# Fitting an antibody to a hydrophobic patch with acidic edges

How does an antibody cover exposed leucine, methionine and tryptophan while accommodating the glutamates beside them? Nonpolar groups favor burial, but carboxylates need water or a polar partner. This is the problem posed by a largely helical site on the exodeoxyribonuclease 7 small subunit from Actinomycetota.

Target: MSESNKDIEAMSYEQARDELVKVVAELETGSVTLEKSMQLWERGEALANRCEKWLSGAREQLEKVSKTKKKGSE

Starting antibody Fv: VH: QVQLVQSGAEVKKPGSSVKVSCKASGYTSKTYFISWVRQAPGQGLEYLGIILRLNGEANYNEKFKGRVTITADKSTSTAYMELSSLRSEDTAVYYCARVPLFAGLDPDNYYVWGQGTMVTVSS VL: DVVMTQSPLSLPVTLGQPASISCRSSQSLLESGGITYLYWFQQRPGQSPRRLIYKVSNRFSGVPDRFSGSGSGTDFTLKISRVEAEDVGVYYCMQGPLSSPTFGQGTKLEIK

In silico complex, binder last:
Amino acid sequence: MSESNKDIEAMSYEQARDELVKVVAELETGSVTLEKSMQLWERGEALANRCEKWLSGAREQLEKVSKTKKKGSE
Amino acid sequence: QVQLVQSGAEVKKPGSSVKVSCKASGYTSKTYFISWVRQAPGQGLEYLGIILRLNGEANYNEKFKGRVTITADKSTSTAYMELSSLRSEDTAVYYCARVPLFAGLDPDNYYVWGQGTMVTVSS
Amino acid sequence: DVVMTQSPLSLPVTLGQPASISCRSSQSLLESGGITYLYWFQQRPGQSPRRLIYKVSNRFSGVPDRFSGSGSGTDFTLKISRVEAEDVGVYYCMQGPLSSPTFGQGTKLEIK
């Protein structure tokens, strides 16, 4: 389980978002053990953090583009 | 508005037990954890254990294993912590704290603390 | 167990002056998912602990912006830019909110 959280650092926004939805659904079933629930909670936190990093990165890139003139495309 | 209301102060003799309640209200999600922490007079915070409300499964700080029992009643949204074989050094304020299922998505519901329950153990 | 060590343990401050509290962990708190589960709580005299900072540097709703958190790895800092009378109390750092969380021993902030 801790090894699978390393994979999150390479996820796209869509990958992280889609898995976060699945983590939420699994936690809400009520059929998981305490230990599994803690692992899913930690994974969900990491997935949410990854999503936020994508959004922050997109905002930064948008600011850079707005400061430079748009060139004609090739 | 999420609130945790704990039972009132207790005075106990050494060797007896105490059971503290923690009732959650104002939170719409029914799946969460309740963590228990204590603070002896003039001392810092000490973790006792945690329970997943949904299935009632608890885990304990090894220091207290065998003396602490944490339970939950889903119908009343109430968690309980029972400490047995009380000693004078168990005199403390006992706190519950709530950890929601999705703390990163709604931090305002993260680690909401109860008001505390003073337990005094004296002969 | 992860040991959390705070310094100073007692911090007398003149009203309106800055304050800084250090918290060190016995091992890195950076988790494989890129999260650092490091929290700060404030306990005013006679009250329960209240939430202050989550995940190193994020203020909880309603926490004044004079409070800021920073750090990484094993070294973390809570700063108060200008201390007010209502800031008197004990400050605790904590690691790991679910699995075996541990607390610093506390830093008592007092007005000189």

All structures and outcomes here are computed, and none is confirmed by experiment. Numbering is sequential along each chain. Antibody residues are marked heavy or light, and unmarked residues are the target's. Each step mutates the running best, initially the starting design.

## Step 1

Heavy Glu57 lies against Leu34 and hydrogen-bonds to its backbone, while heavy Asn59 only grazes it. What does heavy E57L/N59S do?

The ranking holds about level, so the starting design stays. Heavy Leu57 contacts Thr33 and Leu34, perhaps offsetting the lost bond, and heavy Ser59 remains peripheral.

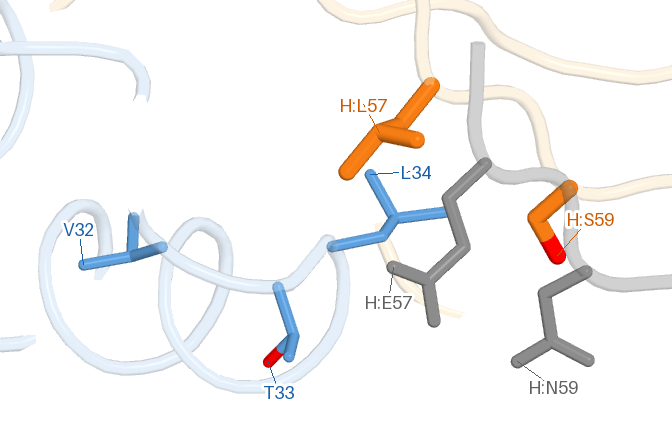
Heavy E57L/N59S near Thr33 and Leu34, with old side chains gray, new ones orange and target residues blue. The close-ups each come from a single predicted structure, whose polar contacts are dashed; the text follows the consensus of the predictions, so the two can differ.

## Step 2

Heavy Leu52 rests on Leu34, heavy Asn59 brushes it, and light Glu31 has no steady partner. How does heavy L52G/N59L with light E31R fare?

The modelled interface improves, making this the running best. Light Arg31 forms a salt bridge with Glu42, heavy Leu59 reaches Met38, and heavy Gly52 gives up most contact. Placing a positive charge beside a carboxylate plausibly helps, though no mutation is isolated.

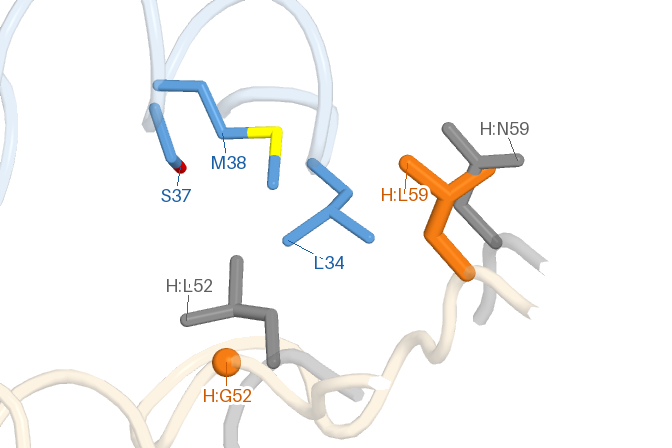
Heavy L52G/N59L beside Leu34, Ser37 and Met38.

## Step 3

Heavy Ala58 skims Leu34, and light Ile35 sits against Glu45, Ala46 and Asn49. What follows from enlarging both, through heavy A58T and light I35Y?

A large predicted loss follows, and neither is kept. The antibody cannot be placed reliably, so contacts offer no explanation.

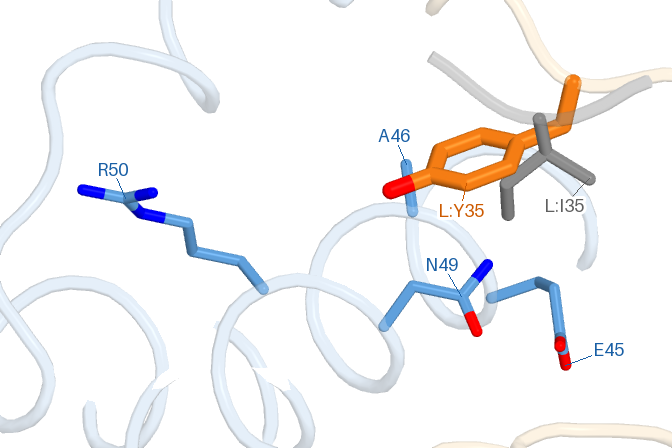
Light I35Y beside Glu45, Ala46 and Asn49.

## Step 4

Heavy Ile50 touches Met38, heavy Asn55 bonds to the Val32 backbone, and heavy Leu105 meets Ala48. Where does heavy I50V/N55Y/L105I rank?

It ranks lower and is dropped. Heavy Tyr55 bonds to the Leu27 backbone and heavy Ile105 reaches Cys51, but heavy Val50 nearly loses Met38, and heavy Phe33 leaves Leu34 and Ser37. The lost packing may outweigh the additions.

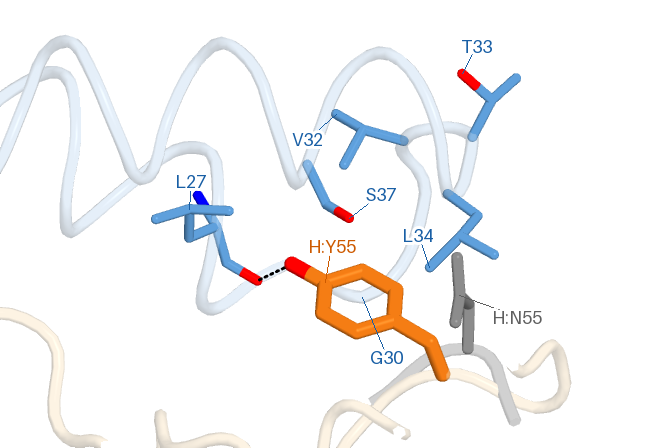
Heavy N55Y among Leu27, Gly30, Val32 and Ser37.

## Step 5

Heavy Phe102 contacts Leu20, Val24 and Gly44, while light Arg31 pairs with Glu42. What happens with heavy F102D and light R31I?

The modelled interaction gets much weaker, and the running best stands. No trustworthy arrangement emerges, but putting a carboxylate against nonpolar surface and removing a salt bridge could both be costly.

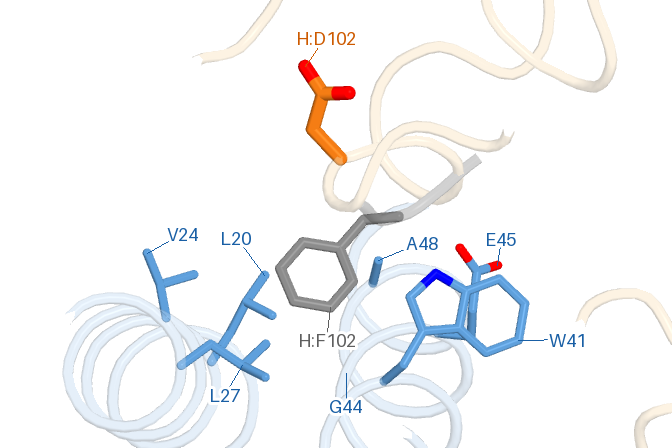
Heavy F102D, overlaid on the earlier design's pose, near Leu20, Val24 and Gly44.

## Step 6

Heavy Ile50 meets Met38, and heavy Tyr110 leans on Trp41. How does the interface respond to heavy I50W/Y110F?

It deteriorates sharply in the model, so both are discarded. Heavy Trp50 touches Leu34 and Met38, but heavy Phe33 and heavy Leu59 lose packing, and heavy Phe110 has no stable contact. The bulky indole may displace its neighbors.

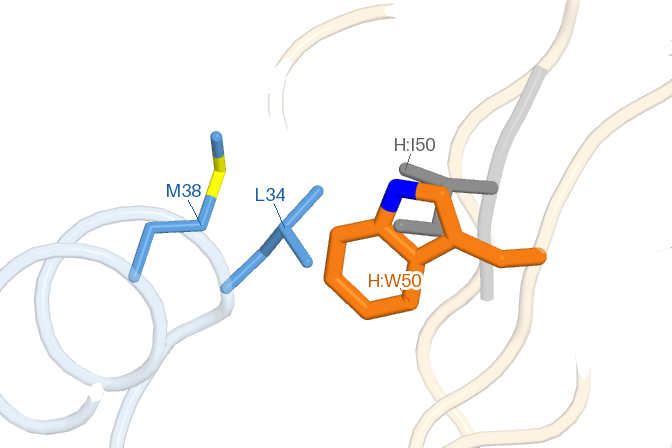
Heavy I50W beside Leu34 and Met38.

## Step 7

Heavy Gly52 scarcely reaches Leu34, and heavy Leu54 lies on Glu28 and Gly30. What comes of heavy G52Y/L54Q?

The pair brings a predicted gain and is carried forward. Heavy Tyr52 spans Leu27, Gly30, Val32, Leu34 and Ser37 and bonds to the Leu27 backbone, while heavy Gln54 bonds to that of Glu28. A helix end offers free carbonyls, which probably suits these hydrogen-bond donors.

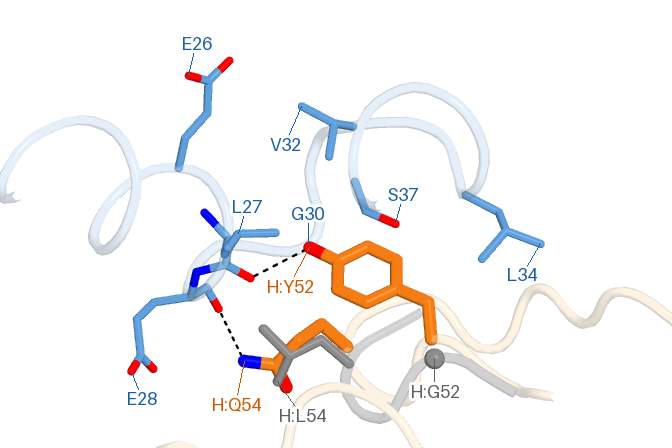
Heavy G52Y/L54Q around Leu27, Glu28, Gly30 and Leu34.

## Step 8

Heavy Tyr52 and heavy Gln54 now hold that backbone, and light Arg31 holds Glu42. What if heavy Y52L/Q54L and light R31E restore their starting residues?

The variant ranks far lower and is set aside. Both backbone bonds and the salt bridge vanish, and heavy Leu54's packing on Glu28 and Gly30 apparently cannot compensate.

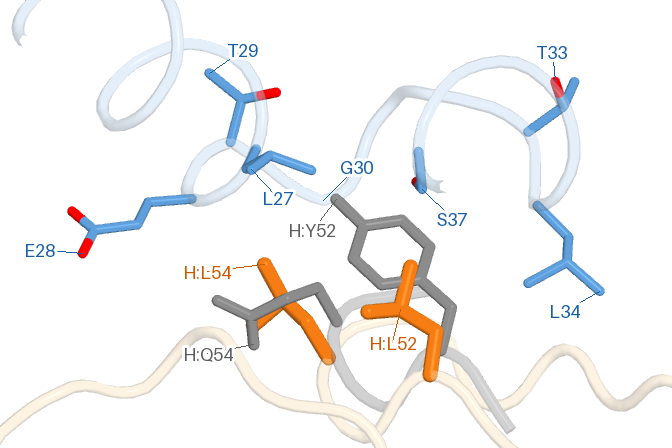
Heavy Y52L/Q54L near Leu27, Glu28 and Gly30.

## Step 9

Heavy Leu59 touches Met38, and light Tyr37 covers Trp41, Glu42 and Glu45. Do heavy L59N and light Y37F shift the ranking?

Hardly, and the running best remains. Heavy Asn59 contacts Leu34 instead, while light Phe37 keeps the same partners, suggesting that the ring matters more than its hydroxyl.

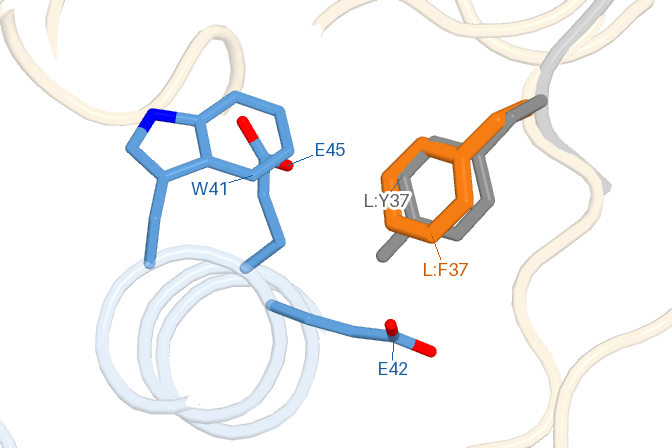
Light Y37F against Trp41, Glu42 and Glu45.

## Step 10

Heavy Tyr52 stretches from Leu27 to Ser37, and light Ile35 meets Glu45, Ala46 and Asn49. What is the effect of heavy Y52L with light I35V?

The modelled interaction is essentially unchanged, and neither is adopted. Heavy Leu52 retains only Leu34, and light Val35 loses Glu45. New contacts, from heavy Phe33 to Met38 and from the light Gly33 backbone to Glu9, may make up the difference.

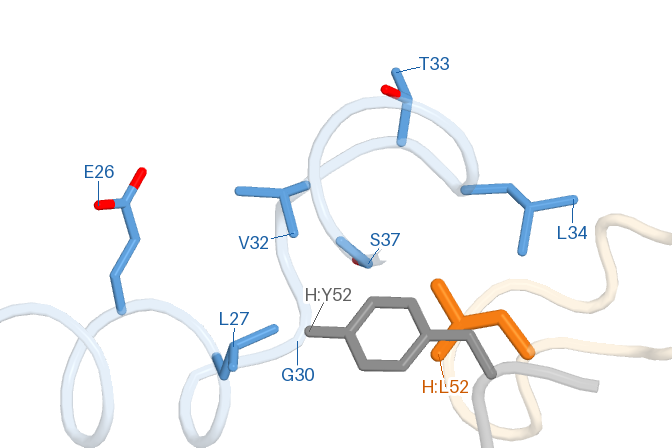
Heavy Y52L near Leu27, Leu34 and Ser37.

## Step 11

Heavy Phe33 rests on Ser37 and Trp41, heavy Ile50 now just grazes Met38, and heavy Phe102 covers a patch including Leu20 and Val24. How does heavy F33M/I50T/F102M compare?

The predicted loss is large, so nothing carries over. Both methionines make only glancing contact, and heavy Thr50 makes no steady one. Flexible chains may be poor substitutes for broad rings here.

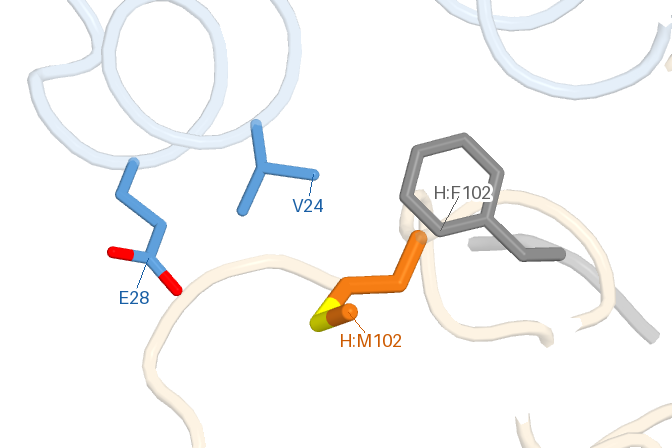
Heavy F102M near Val24 and Glu28, with the old binder overlaid on the new pose.

## Step 12

Heavy Leu101 contacts Val24, Leu27 and Trp41, and heavy Phe33 borders Ser37 and Trp41. What does heavy F33E/L101F bring?

The modelled interface deteriorates badly, and the pair is rejected. Heavy Glu33 finds no lasting partner, heavy Phe101 loses Val24, and heavy Tyr52 sheds much of its packing. Either the charge or the added bulk could disturb the fit.

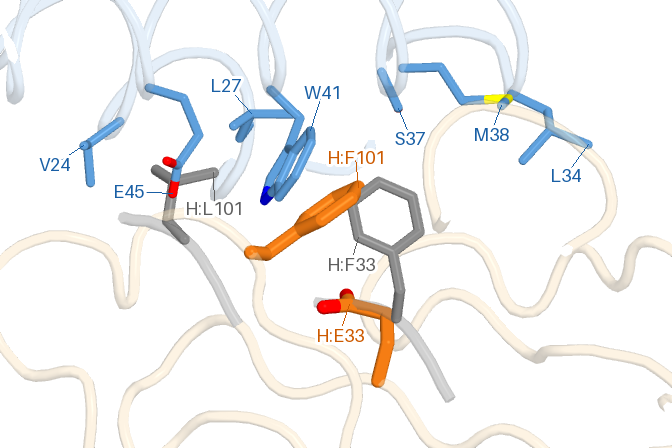
Heavy F33E/L101F among Val24, Leu27, Ser37 and Trp41.

## Step 13

Heavy Gln54 bonds to the Glu28 backbone, and light Lys55 pairs with Glu45. Where do heavy Q54Y and light K55R lead?

They lead to about the same rank, leaving the running best in place. Light Arg55 bridges Glu45 and Glu52, while heavy Tyr54 touches Glu28 without the bond. The two effects may cancel.

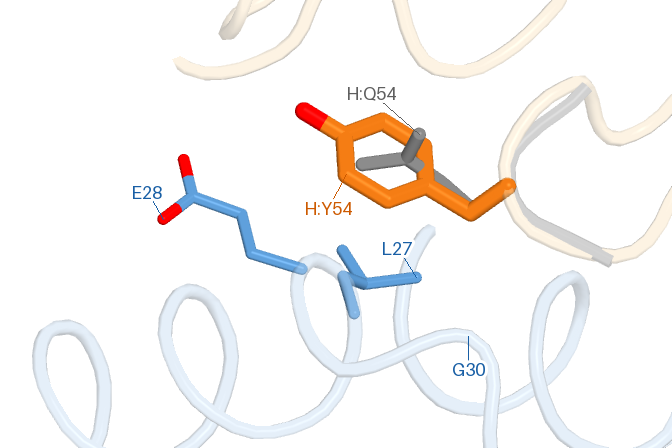
Heavy Q54Y beside Leu27, Glu28 and Gly30.

## Step 14

Heavy Tyr52 and heavy Asn55 bond to the backbones of Leu27 and Val32, respectively. How does heavy Y52L/N55Q turn out?

The modelled interaction gets weaker, and neither stays. Both bonds disappear, heavy Leu52 hardly reaches the target, and heavy Gln55 settles on Gly30. Since step 10 tolerates heavy Y52L, the longer amide may share responsibility.

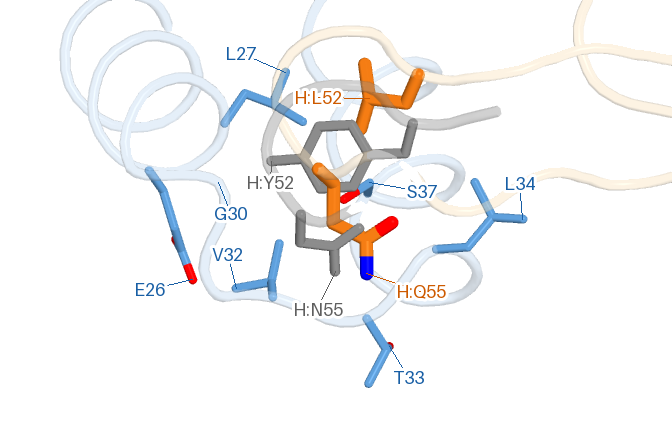
Heavy Y52L/N55Q around Leu27, Gly30 and Val32.

## Step 15

Heavy Leu59 lies against Met38, and heavy Val99 against Trp41. What results from heavy L59N/V99I?

This variant ranks higher and becomes the running best. Heavy Ile99 still contacts Trp41, and heavy Asn59 only brushes Leu34. Isoleucine might fill space more snugly, but the contacts do not explain the gain.

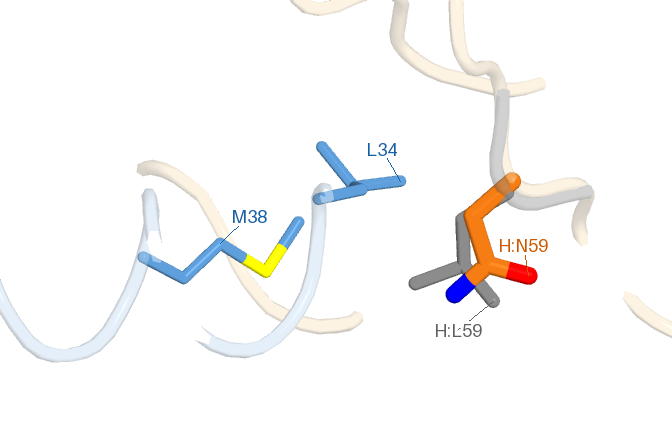
Heavy L59N near Leu34 and Met38.

## Step 16

Heavy Ile99 and light Tyr37 both touch Trp41, and light Arg31 pairs with Glu42. What about heavy I99H with light R31Y/Y37K?

The result is a predicted loss, so the running best holds. Light Lys37 takes over the salt bridge, but light Tyr31 has no steady partner and heavy His99 scarcely meets Trp41. Reduced cover of that tryptophan is a likely cost.

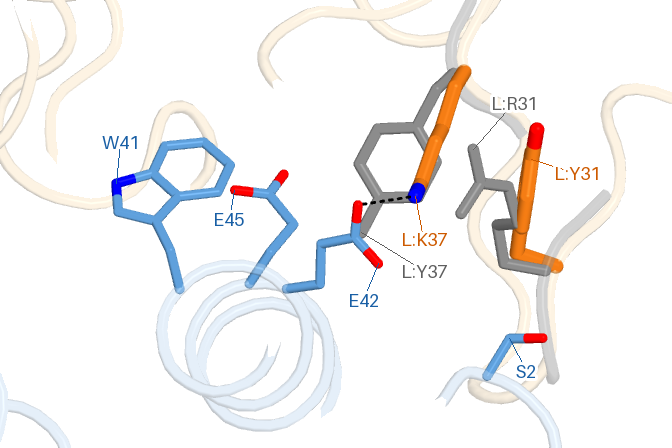
Light R31Y/Y37K near Trp41, Glu42 and Glu45.

## Step 17

Heavy Thr31 contacts Leu27 and Glu28, heavy Tyr52 lines the loop around Val32, and light Tyr37 covers Trp41, Glu42 and Glu45. How does heavy T31Q/Y52V with light Y37N do?

It ranks much lower and goes no further. Heavy Gln31 disengages, heavy Val52 keeps only Leu34, and light Asn37 merely skims Trp41. Thinner packing in several places probably adds up.

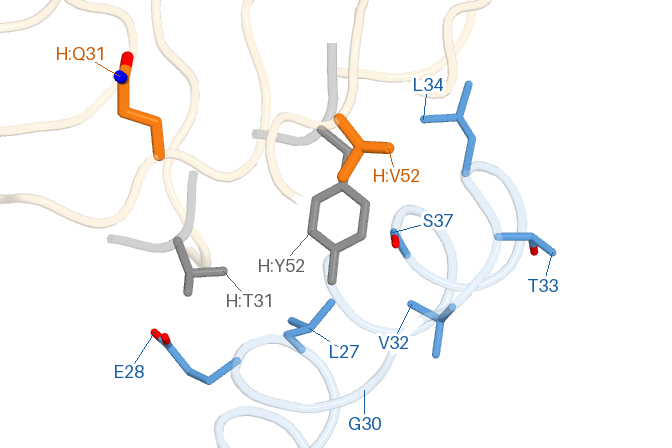
Heavy T31Q/Y52V around Leu27, Glu28 and Leu34.

## Step 18

Heavy Tyr52 and heavy Gln54 still bond to the backbones of Leu27 and Glu28. What does heavy Y52L/Q54L do by itself?

The modelled interface deteriorates, and the pair is not kept. The leucines touch Leu34 and Gly30, but their side chains cannot hydrogen-bond. The loss is milder than in step 8, hinting that light Arg31 contributes, although the backgrounds differ.

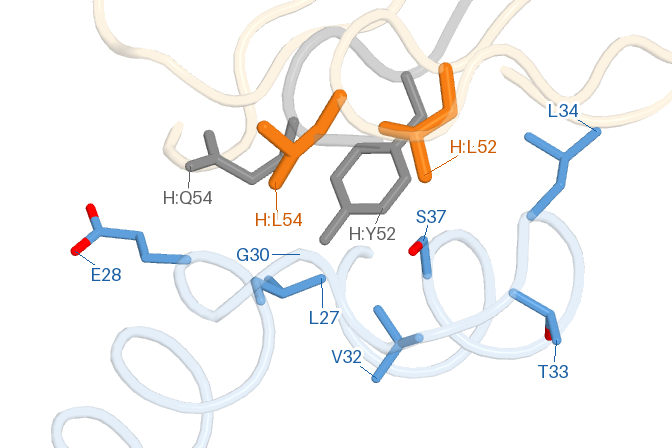
Heavy Y52L/Q54L beside Leu27, Glu28, Gly30 and Leu34.

## What the predictions favor

The best design comes from step 15 and differs from the start by heavy L52Y/L54Q/V99I and light E31R. It ranks far above the start, with moderate confidence in its predicted interface.

Final design: VH: QVQLVQSGAEVKKPGSSVKVSCKASGYTSKTYFISWVRQAPGQGLEYLGIIYRQNGEANYNEKFKGRVTITADKSTSTAYMELSSLRSEDTAVYYCARIPLFAGLDPDNYYVWGQGTMVTVSS VL: DVVMTQSPLSLPVTLGQPASISCRSSQSLLRSGGITYLYWFQQRPGQSPRRLIYKVSNRFSGVPDRFSGSGSGTDFTLKISRVEAEDVGVYYCMQGPLSSPTFGQGTKLEIK

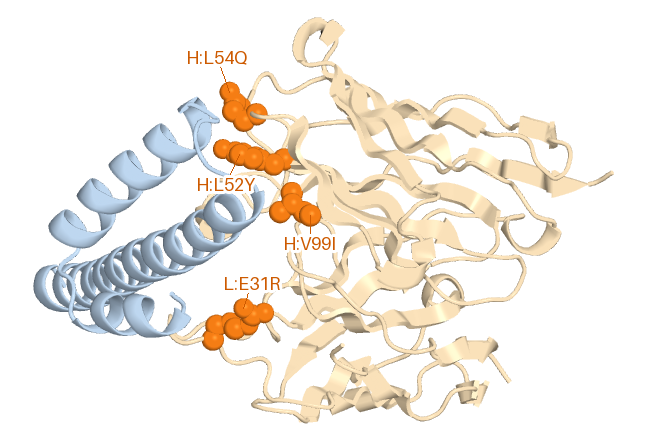
The final complex, with the target pale blue, the binder pale orange and side chains that differ from the start as orange spheres.

Across the hydrophobic patch, the predictions favor rings and branched nonpolar side chains. Heavy Phe33, Ile99 and Tyr110 join light Tyr37 and Leu98 around the target's Trp41, while heavy Leu101 and Phe102 cover its Val24.

At the helix end and loop, they favor side chains that bond to the target's backbone: heavy Tyr52, Gln54 and Asn55. The first two are each replaceable in some combinations, but changing both to leucine lowers the rank. Along the acidic edge, they favor positive charge, with light Arg31 facing Glu42 and lysine or arginine at light 55 facing Glu45.

They disfavor variants with acids at heavy 33 or 102, large rings at heavy 50 or light 35, or nonaromatic polar residues at light 37. Because every step combines mutations, these single-position preferences remain inferences.